# Reshaping an antibody against the IAA10 PB1 domain

The target was the PB1 domain of auxin-responsive protein IAA10 from Oryza sativa subsp. indica.

Target sequence: AGWVKVNMDGEVIGRKVDLNAHRSYKTLALALELMFTKPSIGLCASHNTNSLKLLDNSAEYQLTYEDRDGDWMLVGDVPWEMFVSSVKRLRIMRTSD

Starting antibody Fv, numbered sequentially along each chain: VH: QVQLQESGPGLVKPSETLSLTCTVSGFSMKGYFWHWVRQAPGKGLEWLGVINGSGSAYYNTPFTSRLTISVDTSKNQFSLKLSSVTAADTAVYYCARRLERTFDHWGQGTLVTVSS VL: EIVLTQSPDFQSVTPKEKVTITCRASQSVSSFLHWYQQKPDQSPKLLIKHASKLHSGIPSRFSGSGSGTDFTLTINSLEAEDAATYYCQQSDSSPYTFGQGTKLEIK

A model of the two together, with the target as the first chain:
């Protein structure tokens, strides 16, 4: 899989992340949270880290992905290795509405 | 309503292959992840592996050489084969759906006894 | 990989009492800790997801708390139907693992 595109709902500019630089959902989520919440790292002007907690059950956003079949899934429901082999792109999606 | 139902032989001889099928009703299998979990008598729960609707599977490490999970979406079924069984494989076998990182639906379970 | 240790293994309790069951993870699982109830000869039933979120249809006397490595399931005002074995389960990383179980009996 390597580098995949990441888009966040409500943001125009996407990013890329190297999945091979990570070994777990936790490290991926932290990297994405940092990428989309701090001005010095990304172009997007998000609120603080607490409002963008991608793996927290109380988060305003959830991390999702499109698999090789075009189906959209929540990140974290399968073993990491299965995820990396199947992911086409990532989306940071608003939780329900 | 989603229902999962395990079926297969309740008795398997040592060294043979344990084979089970889970029939899913009320849902299409695409877009979800389908798991096998077992529970030896008087013991806790042990996760065995997962398959998606397209046939990609991942197995818990101790089982990688003996376990095959497969899916037949036309029959809305997924299956487990565990080769070279011993008495240690005696357990109640559950199929389960995983959603939002939880096992939110479980089959009723089927006891498989490995005995001569 | 991630070992979940529950306390106690067994508890005999009086109806209407408050019951506390703990689950300790060998490494942080963030909030990806879930609780299941299993009655004899039945499959597990999801009670609490993501440490503290009550699953649909579960009575409000059940609650969960914790994050990281230390988690608690609480049953306020225990009822007779709550006699069961309770398991915690982590979904932070594969292999997905369960605690050894806590059996509750009613006096």
């Amino acid at each position: 899989a390597g580098w995949v595109k990441v888009n966040m709902d409500g943001e125009v500019i996407g990013r890329k992340v190297d999945l091979n630089a990570h070994r777990s959902y936790k490290t991926l989520a932290l990297a994405l949270e940092l990428m989309f919440t701090k001005p010095s790292i990304g172009l997007c002007a998000s609120h603080n880290t607490n409002s963008l907690k991608l793996l927290d059950n109380s988060a305003e956003y959830q991390l999702t992905y499109e698999d090789r079949d075009g189906d959209w899934m929540l990140v974290g429901d399968v073993p990491w290795e299965m995820f990396v082999s199947s992911v086409k792109r990532l989306r940071i999606m608003r939780t329900s509405d | 309503q989603v229902q999962l139902q395990e079926s297969g032989p309740g008795l398997v001889k040592p060294s043979e292959t344990l084979s089970l099928t889970c029939t899913v009703s009320g849902f299409s299998m695409k877009g979800y992840f389908w798991h096998w979990v077992r529970q030896a008598p008087g013991k806790g729960l042990e996760w065995l592996g997962v398959i998606n609707g397209s046939g990609s599977a991942y197995y818990n490490t101790p089982f990688t050489s003996r376990l095959t999970i497969s899916v037949d979406t036309s029959k809305n079924q997924f299956s487990l084969k565990l080769s070279s069984v011993t008495a240690a494989d005696t357990a109640v076998y559950y199929c389960a759906r995983r959603l939002e990182r939880t096992f939110d639906h479980w089959g009723q379970g089927t006891l498989v006894t490995v005995s001569s | 990989e991630i070992v979940l240790t529950q306390s106690p293994d067994f508890q005999s309790v009086t109806p209407k009492e408050k019951v506390t069951i703990t689950c300790r993870a060998s490494q942080s699982v963030s909030s990806f800790l879930h609780w299941y109830q299993q009655k004899p000869d039945q499959s597990p039933k999801l009670l609490i997801k993501h440490a503290s979120k009550l699953h649909s249809g579960i009575p409000s006397r059940f609650s969960g708390s914790g994050s990281g490595t230390d988690f608690t399931l609480t049953i306020n005002s225990l009822e007779a139907e709550d006699a069961a074995t309770y398991y915690c389960q982590q979904s932070d990383s594969s292999p997905y693992t369960f605690g050894q179980g806590t059996k509750l009996e009613i006096k």

Every structure and binding outcome here came from computation, not measurement.

## The loops around target Asp77 and Lys26

In round 1, changing heavy-chain arginine 98 to methionine and light-chain serine 94 to alanine appeared to leave predicted binding no better or worse. Met98 lay against target Asp77, whose backbone the arginine had hydrogen-bonded, and Ala94 still touched target Pro79. Elsewhere, light-chain Asp92 lost its salt bridge to target Lys26. The starting design remained the template, the best design so far.

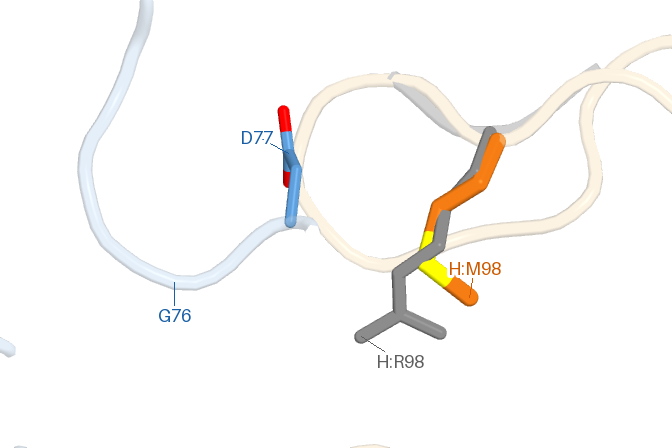
Heavy-chain arginine 98 (gray) to methionine (orange), with target Gly76 and Asp77 (blue). These views use one predicted model apiece and draw its polar contacts as dashes; only those that persist from model to model count as bonds in the text.

In round 2, the variant with light-chain serine 28 to arginine and phenylalanine 32 to methionine was a far weaker predicted binder. Ser28 had only grazed target Lys26, whereas Phe32 had rested on target Leu55. Losing the ring may have mattered, but no reliable pose emerged to show it.

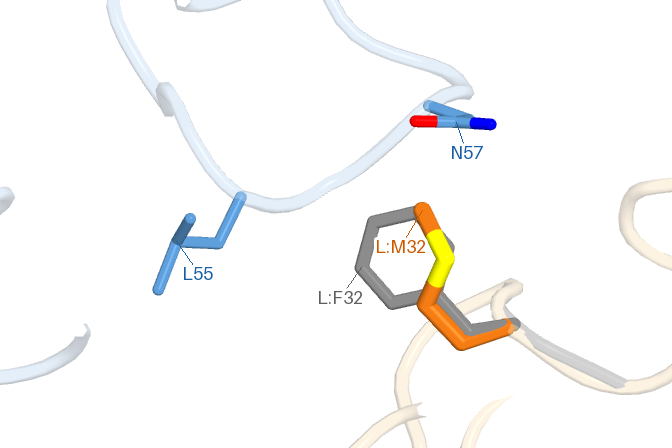
Light-chain phenylalanine 32 to methionine near target Leu55 and Asn57, with the old binder overlaid on the new pose.

Round 3 changed heavy-chain phenylalanine 33 and asparagine 52 both to tryptophan, and the model suggested this variant might well bind far less tightly. Phe33 had contacted target Met73, Asp77 and Val78, and Asn52 target Met82. Two bulky indoles plausibly crowded this patch, though the complex could not be placed with confidence.

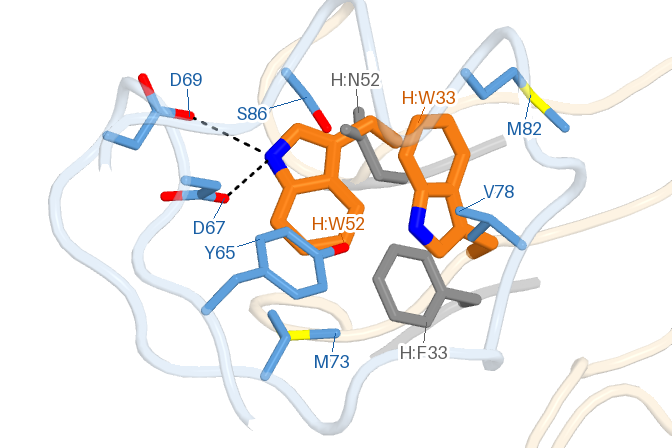
Heavy-chain phenylalanine 33 and asparagine 52 to tryptophan, near target Tyr65, Met73, Val78 and Met82.

In round 4, with heavy-chain phenylalanine 33 to proline and glutamate 100 to glutamine, the predicted interaction was strengthened. The compact proline kept the phenylalanine's partners. Gln100 shifted from target Leu74 to Asn57 and retained the backbone hydrogen bond to target Asp77, while heavy-chain Leu99 took up target Leu74. Less bulk, or less negative charge against an acidic surface, could explain the gain. Both changes entered the template.

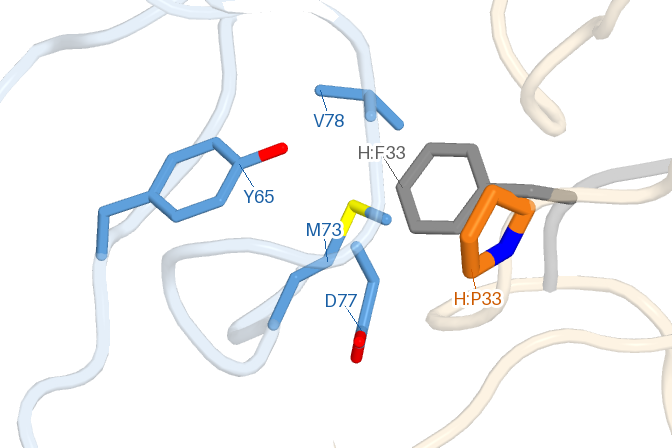
Heavy-chain phenylalanine 33 to proline, with target Tyr65, Met73, Asp77 and Val78.

With heavy-chain proline 33 to asparagine and light-chain serine 30 to tryptophan in round 5, the modelled binder held the target about as firmly. Asn33 kept only target Val78, while Trp30 traded a hydrogen bond to target Lys26 for packing against target Lys26, Asn48, Asn50 and Leu52. Loss and gain may have cancelled, and the template stood.

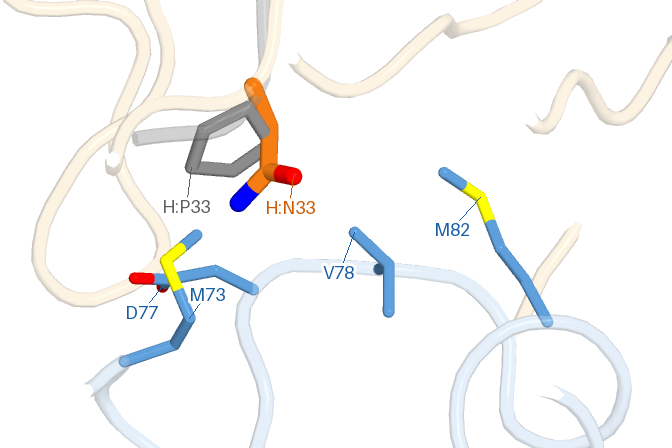
Heavy-chain proline 33 to asparagine, with target Met73, Asp77, Val78 and Met82.

## Target Asp71 and the surface around Pro79

Round 6 changed heavy-chain lysine 30 to glutamate, heavy-chain tyrosine 58 to lysine and light-chain lysine 53 to asparagine, and computed binding was weaker than the template's. The pose shifted. Glu30 forfeited a salt bridge to target Asp71, and Lys58 lost the ring's hold on target Pro79, Glu81 and Met82. Either loss seemed a likelier cause than light-chain position 53, which had scarcely reached the target.

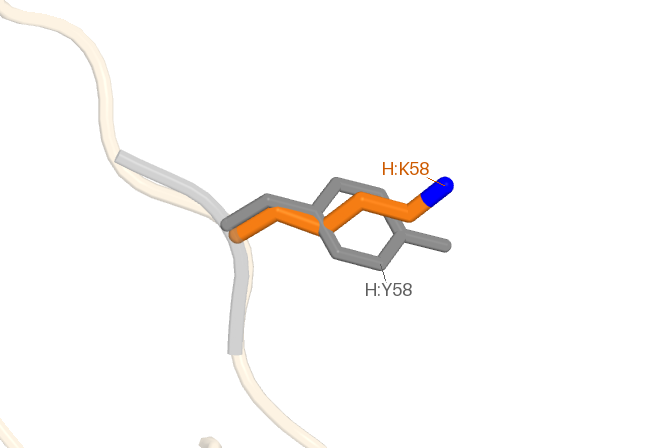
Heavy-chain tyrosine 58 to lysine, with the old binder overlaid on the new pose.

In round 7, heavy-chain lysine 30 to arginine and tyrosine 58 to phenylalanine appeared to make the modelled antibody slightly better at binding. Arg30 kept the salt bridge to target Asp71 and added a hydrogen bond to the backbone of target Asp69. Phe58 gave up a hydrogen bond to target Glu81 but kept its packing, suggesting that the ring mattered more than the hydroxyl. Both were carried forward.

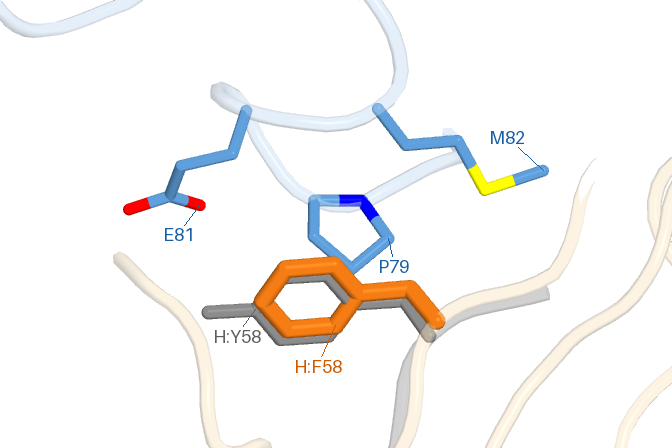
Heavy-chain tyrosine 58 to phenylalanine, with target Pro79, Glu81 and Met82.

The round 8 variant, heavy-chain arginine 30 to tyrosine with light-chain tyrosine 96 to isoleucine, was predicted to be a much weaker binder. Tyr30 still touched target Asp71 but had no charge to pair with it. Ile96 lost both the packing on target Pro79 and the hydrogen bond to the backbone of target Val78. Either change could have been responsible.

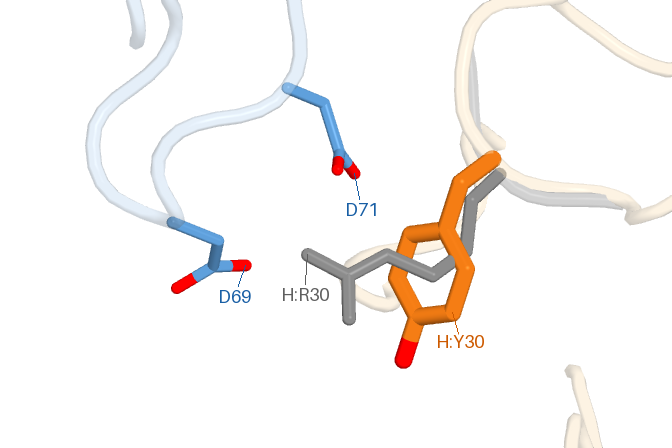
Heavy-chain arginine 30 to tyrosine, with target Asp69 and Asp71.

## The heavy-chain loops along target Met73 and Leu74

Taken alone in round 9, heavy-chain proline 33 to tryptophan gave a variant expected to bind far less tightly. Proline had fitted against target Met73, Asp77 and Val78, whereas tryptophan yielded no trustworthy pose. The indole was probably too large for the site.

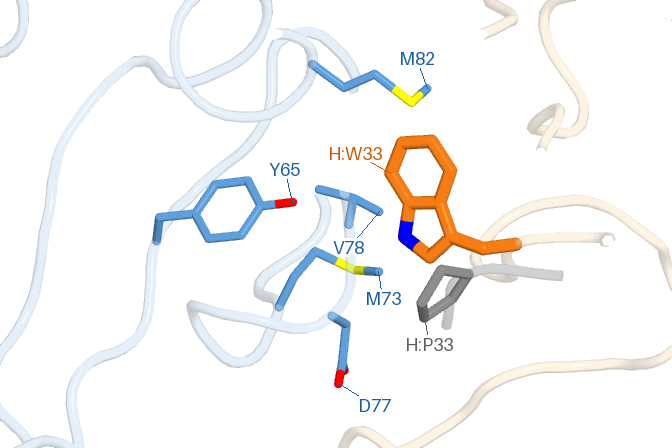
Heavy-chain proline 33 to tryptophan, with target Tyr65, Met73, Asp77 and Val78.

In round 10, heavy-chain glycine 53 to alanine slightly strengthened the predicted interaction and joined the template. Neither residue made a lasting contact, and heavy-chain Arg30 lost its hydrogen bond to target Asp69, so the contacts did not explain the gain.

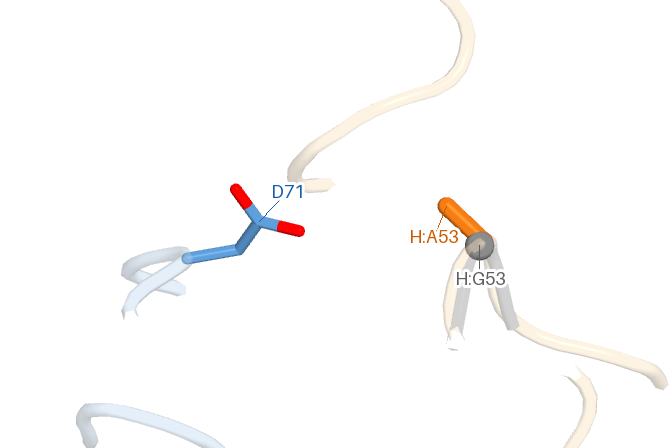
Heavy-chain glycine 53 to alanine, with target Asp71.

With heavy-chain leucine 99 to phenylalanine in round 11, the modelled antibody held the target more firmly. Both side chains met target Leu74, but the broader ring presumably covered that hydrophobic residue better. The template took up Phe99.

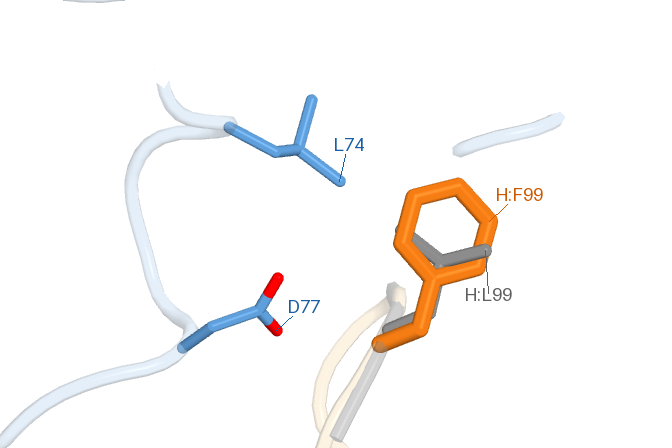
Heavy-chain leucine 99 to phenylalanine, with target Leu74 and Asp77.

## From target Asp77 to the helix at Met82

In round 12, with heavy-chain isoleucine 51 to tryptophan and arginine 98 to histidine, computed binding was far weaker than the template's. His98 added contacts with target Asp77, and Trp51, like the isoleucine, only brushed target Met82. However, heavy-chain Arg30 and Phe58 lost packing on target Asp71 and Met82, respectively. The tryptophan may have distorted its loop, but it was never tested alone.

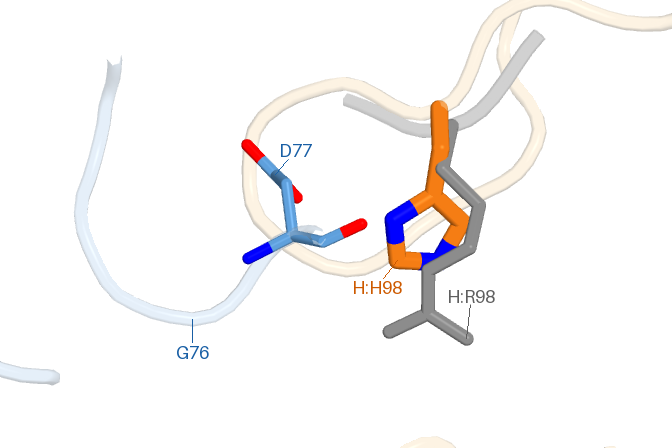
Heavy-chain arginine 98 to histidine, with target Gly76 and Asp77.

Round 13 changed heavy-chain alanine 57 to serine, phenylalanine 58 back to tyrosine and arginine 98 to methionine, which appeared to improve predicted binding. Positions 57 and 58 kept their contacts, while Met98 replaced a hydrogen bond to target Asp77 with packing. Heavy-chain Ser56 reached target Met82, and light-chain Tyr96 lost its hydrogen bond. All three changes entered the template, though none could be credited alone, and Met98 had been part of a neutral pair in round 1.

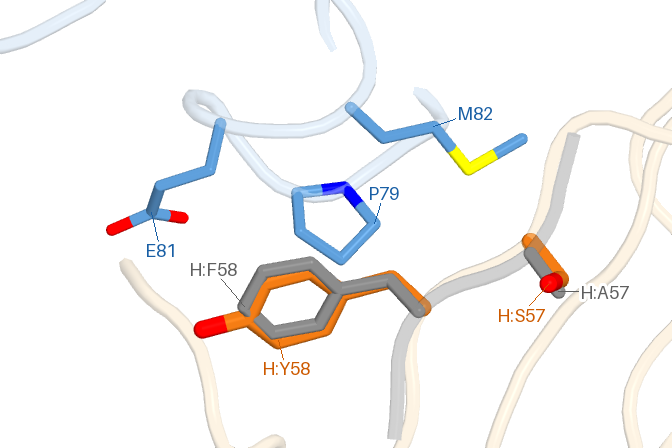
Heavy-chain phenylalanine 58 to tyrosine and alanine 57 to serine, with target Pro79, Glu81 and Met82.

In round 14, heavy-chain proline 33 to tyrosine and tyrosine 58 to asparagine made a far weaker predicted binder. Tyr33 reached beyond proline's partners to target Tyr65, Met73 and Met82, while Asn58 let go of target Glu81. Crowding at 33 or the missing ring at 58 may have outweighed the added contacts.

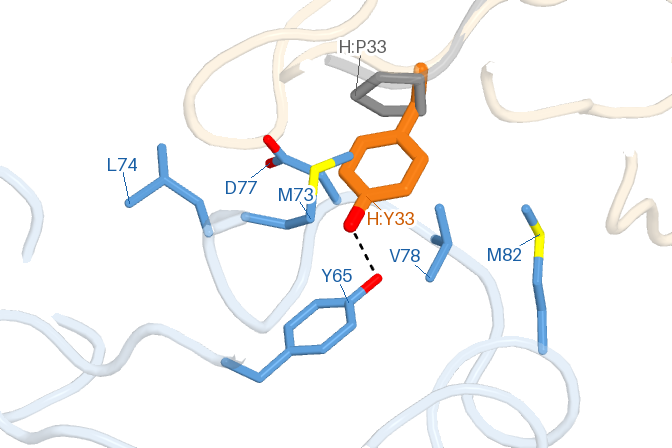
Heavy-chain proline 33 to tyrosine, with target Tyr65, Met73, Asp77, Val78 and Met82.

Round 15 changed heavy-chain arginine 30 to histidine, asparagine 52 to valine and phenylalanine 99 to alanine, and the model suggested the variant might well bind slightly less tightly. His30 offered target Asp71 a hydrogen bond instead of a salt bridge, and Val52 still met target Met82. Phe99 had by then only skimmed target Leu74, and alanine fell short of it. These modest losses were consistent with a small decline.

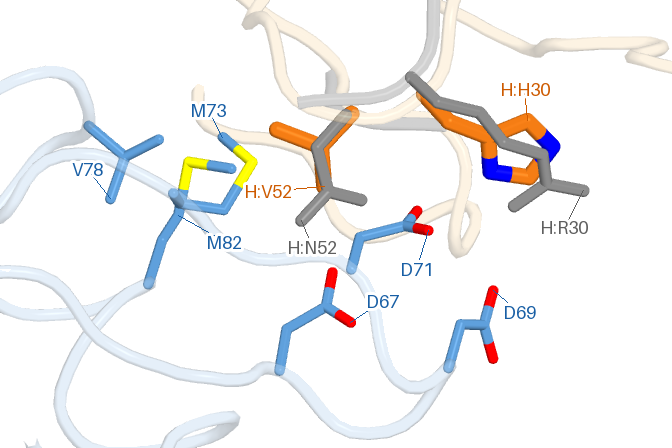
Heavy-chain asparagine 52 to valine and arginine 30 to histidine, with target Asp69, Asp71, Met73 and Met82.

In round 16, with heavy-chain serine 56 to methionine, tyrosine 58 to histidine and methionine 98 to tyrosine, the predicted interaction was weakened. Position 56 moved from target Met82 to Arg68, and heavy-chain Trp47 left target Pro79. His58 and Tyr98 kept their predecessors' partners and heavy-chain Arg101 gained contacts, so no clear cause emerged.

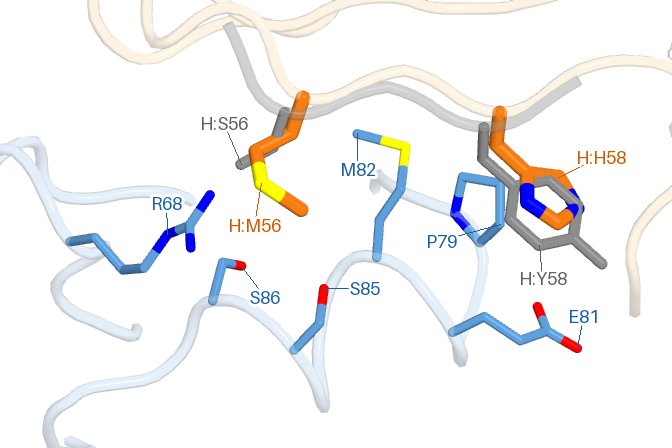
Heavy-chain tyrosine 58 to histidine and serine 56 to methionine, with target Arg68, Pro79, Glu81 and Met82.

## The light-chain rim and the patch at target Val78

With heavy-chain tyrosine 58 to phenylalanine, light-chain lysine 53 to threonine and light-chain aspartate 92 to glutamate in round 17, the modelled binder held the target about as firmly. Phe58 packed as tyrosine had, and position 92 stayed out of steady contact. Thr53 lost a salt bridge to target Asp56 and a hydrogen bond to target Ser58, apparently at little cost. The template was unchanged.

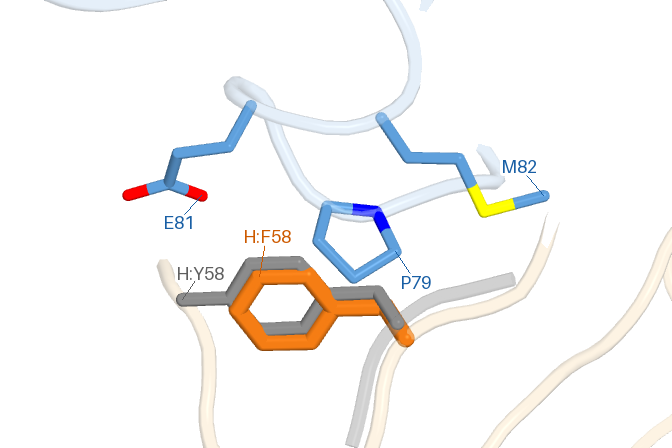
Heavy-chain tyrosine 58 to phenylalanine, with target Pro79, Glu81 and Met82.

Round 18 tried heavy-chain proline 33 to tryptophan on the current template, and computed binding was far weaker. The indole added target Met73 and Met82 to proline's partners, but heavy-chain Trp47 and Val50 came off target Pro79, and heavy-chain Asn52 off target Met82. It seemed to make room by prising its neighbours from the target.

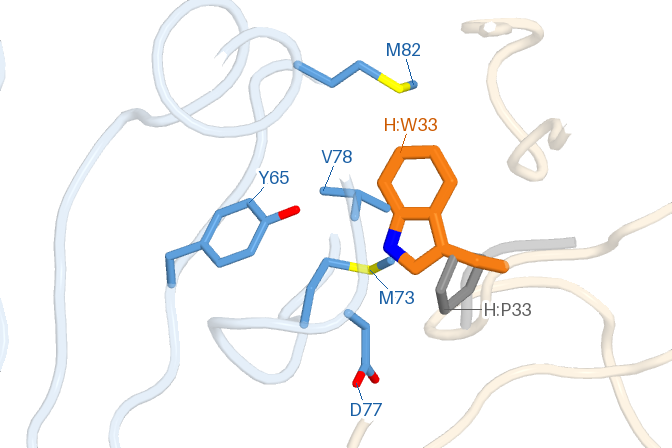
Heavy-chain proline 33 to tryptophan, with target Met73, Asp77, Val78 and Met82.

## The whole interface

The best design was the template from round 13, predicted to bind far better than the start. It carried heavy-chain Arg30, Pro33, Ala53, Ser57, Met98, Phe99 and Gln100, with the light chain unchanged.

Final sequences: VH: QVQLQESGPGLVKPSETLSLTCTVSGFSMRGYPWHWVRQAPGKGLEWLGVINASGSSYYNTPFTSRLTISVDTSKNQFSLKLSSVTAADTAVYYCARMFQRTFDHWGQGTLVTVSS VL: EIVLTQSPDFQSVTPKEKVTITCRASQSVSSFLHWYQQKPDQSPKLLIKHASKLHSGIPSRFSGSGSGTDFTLTINSLEAEDAATYYCQQSDSSPYTFGQGTKLEIK

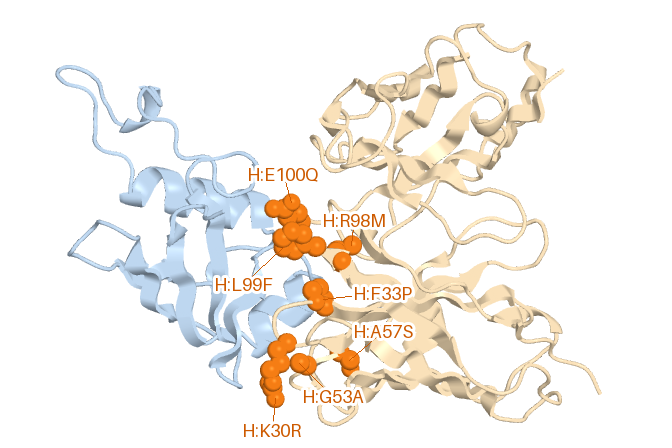
The final complex, with the target pale blue, the binder pale orange and side chains that differ from the start as orange spheres.

The predictions favored a binder fitted closely around target residues 74 to 82. Target Asp77 took hydrogen bonds from the backbone of heavy-chain Gln100 and Arg101, with heavy-chain Met98 alongside. Target Pro79 was surrounded by heavy-chain Trp47, Val50 and Tyr58 and light-chain Ser94 and Tyr96.

On the heavy chain, single changes supported phenylalanine at 99, near target Leu74, and, slightly, alanine at 53. Combined changes pointed less certainly to a positive charge at 30 for target Asp71, a compact residue such as proline at 33, tyrosine or phenylalanine at 58, and neutral glutamine at 100.

The predictions most clearly disfavored tryptophan at heavy-chain 33, and tyrosine there was also suspect. Variants lacking light-chain Phe32 or Tyr96, or pairing heavy-chain Trp51 with His98, also fared badly, though those changes were never isolated. Overall, the models favored side chains that suited the existing fit over bulk that won contacts at its neighbours' expense.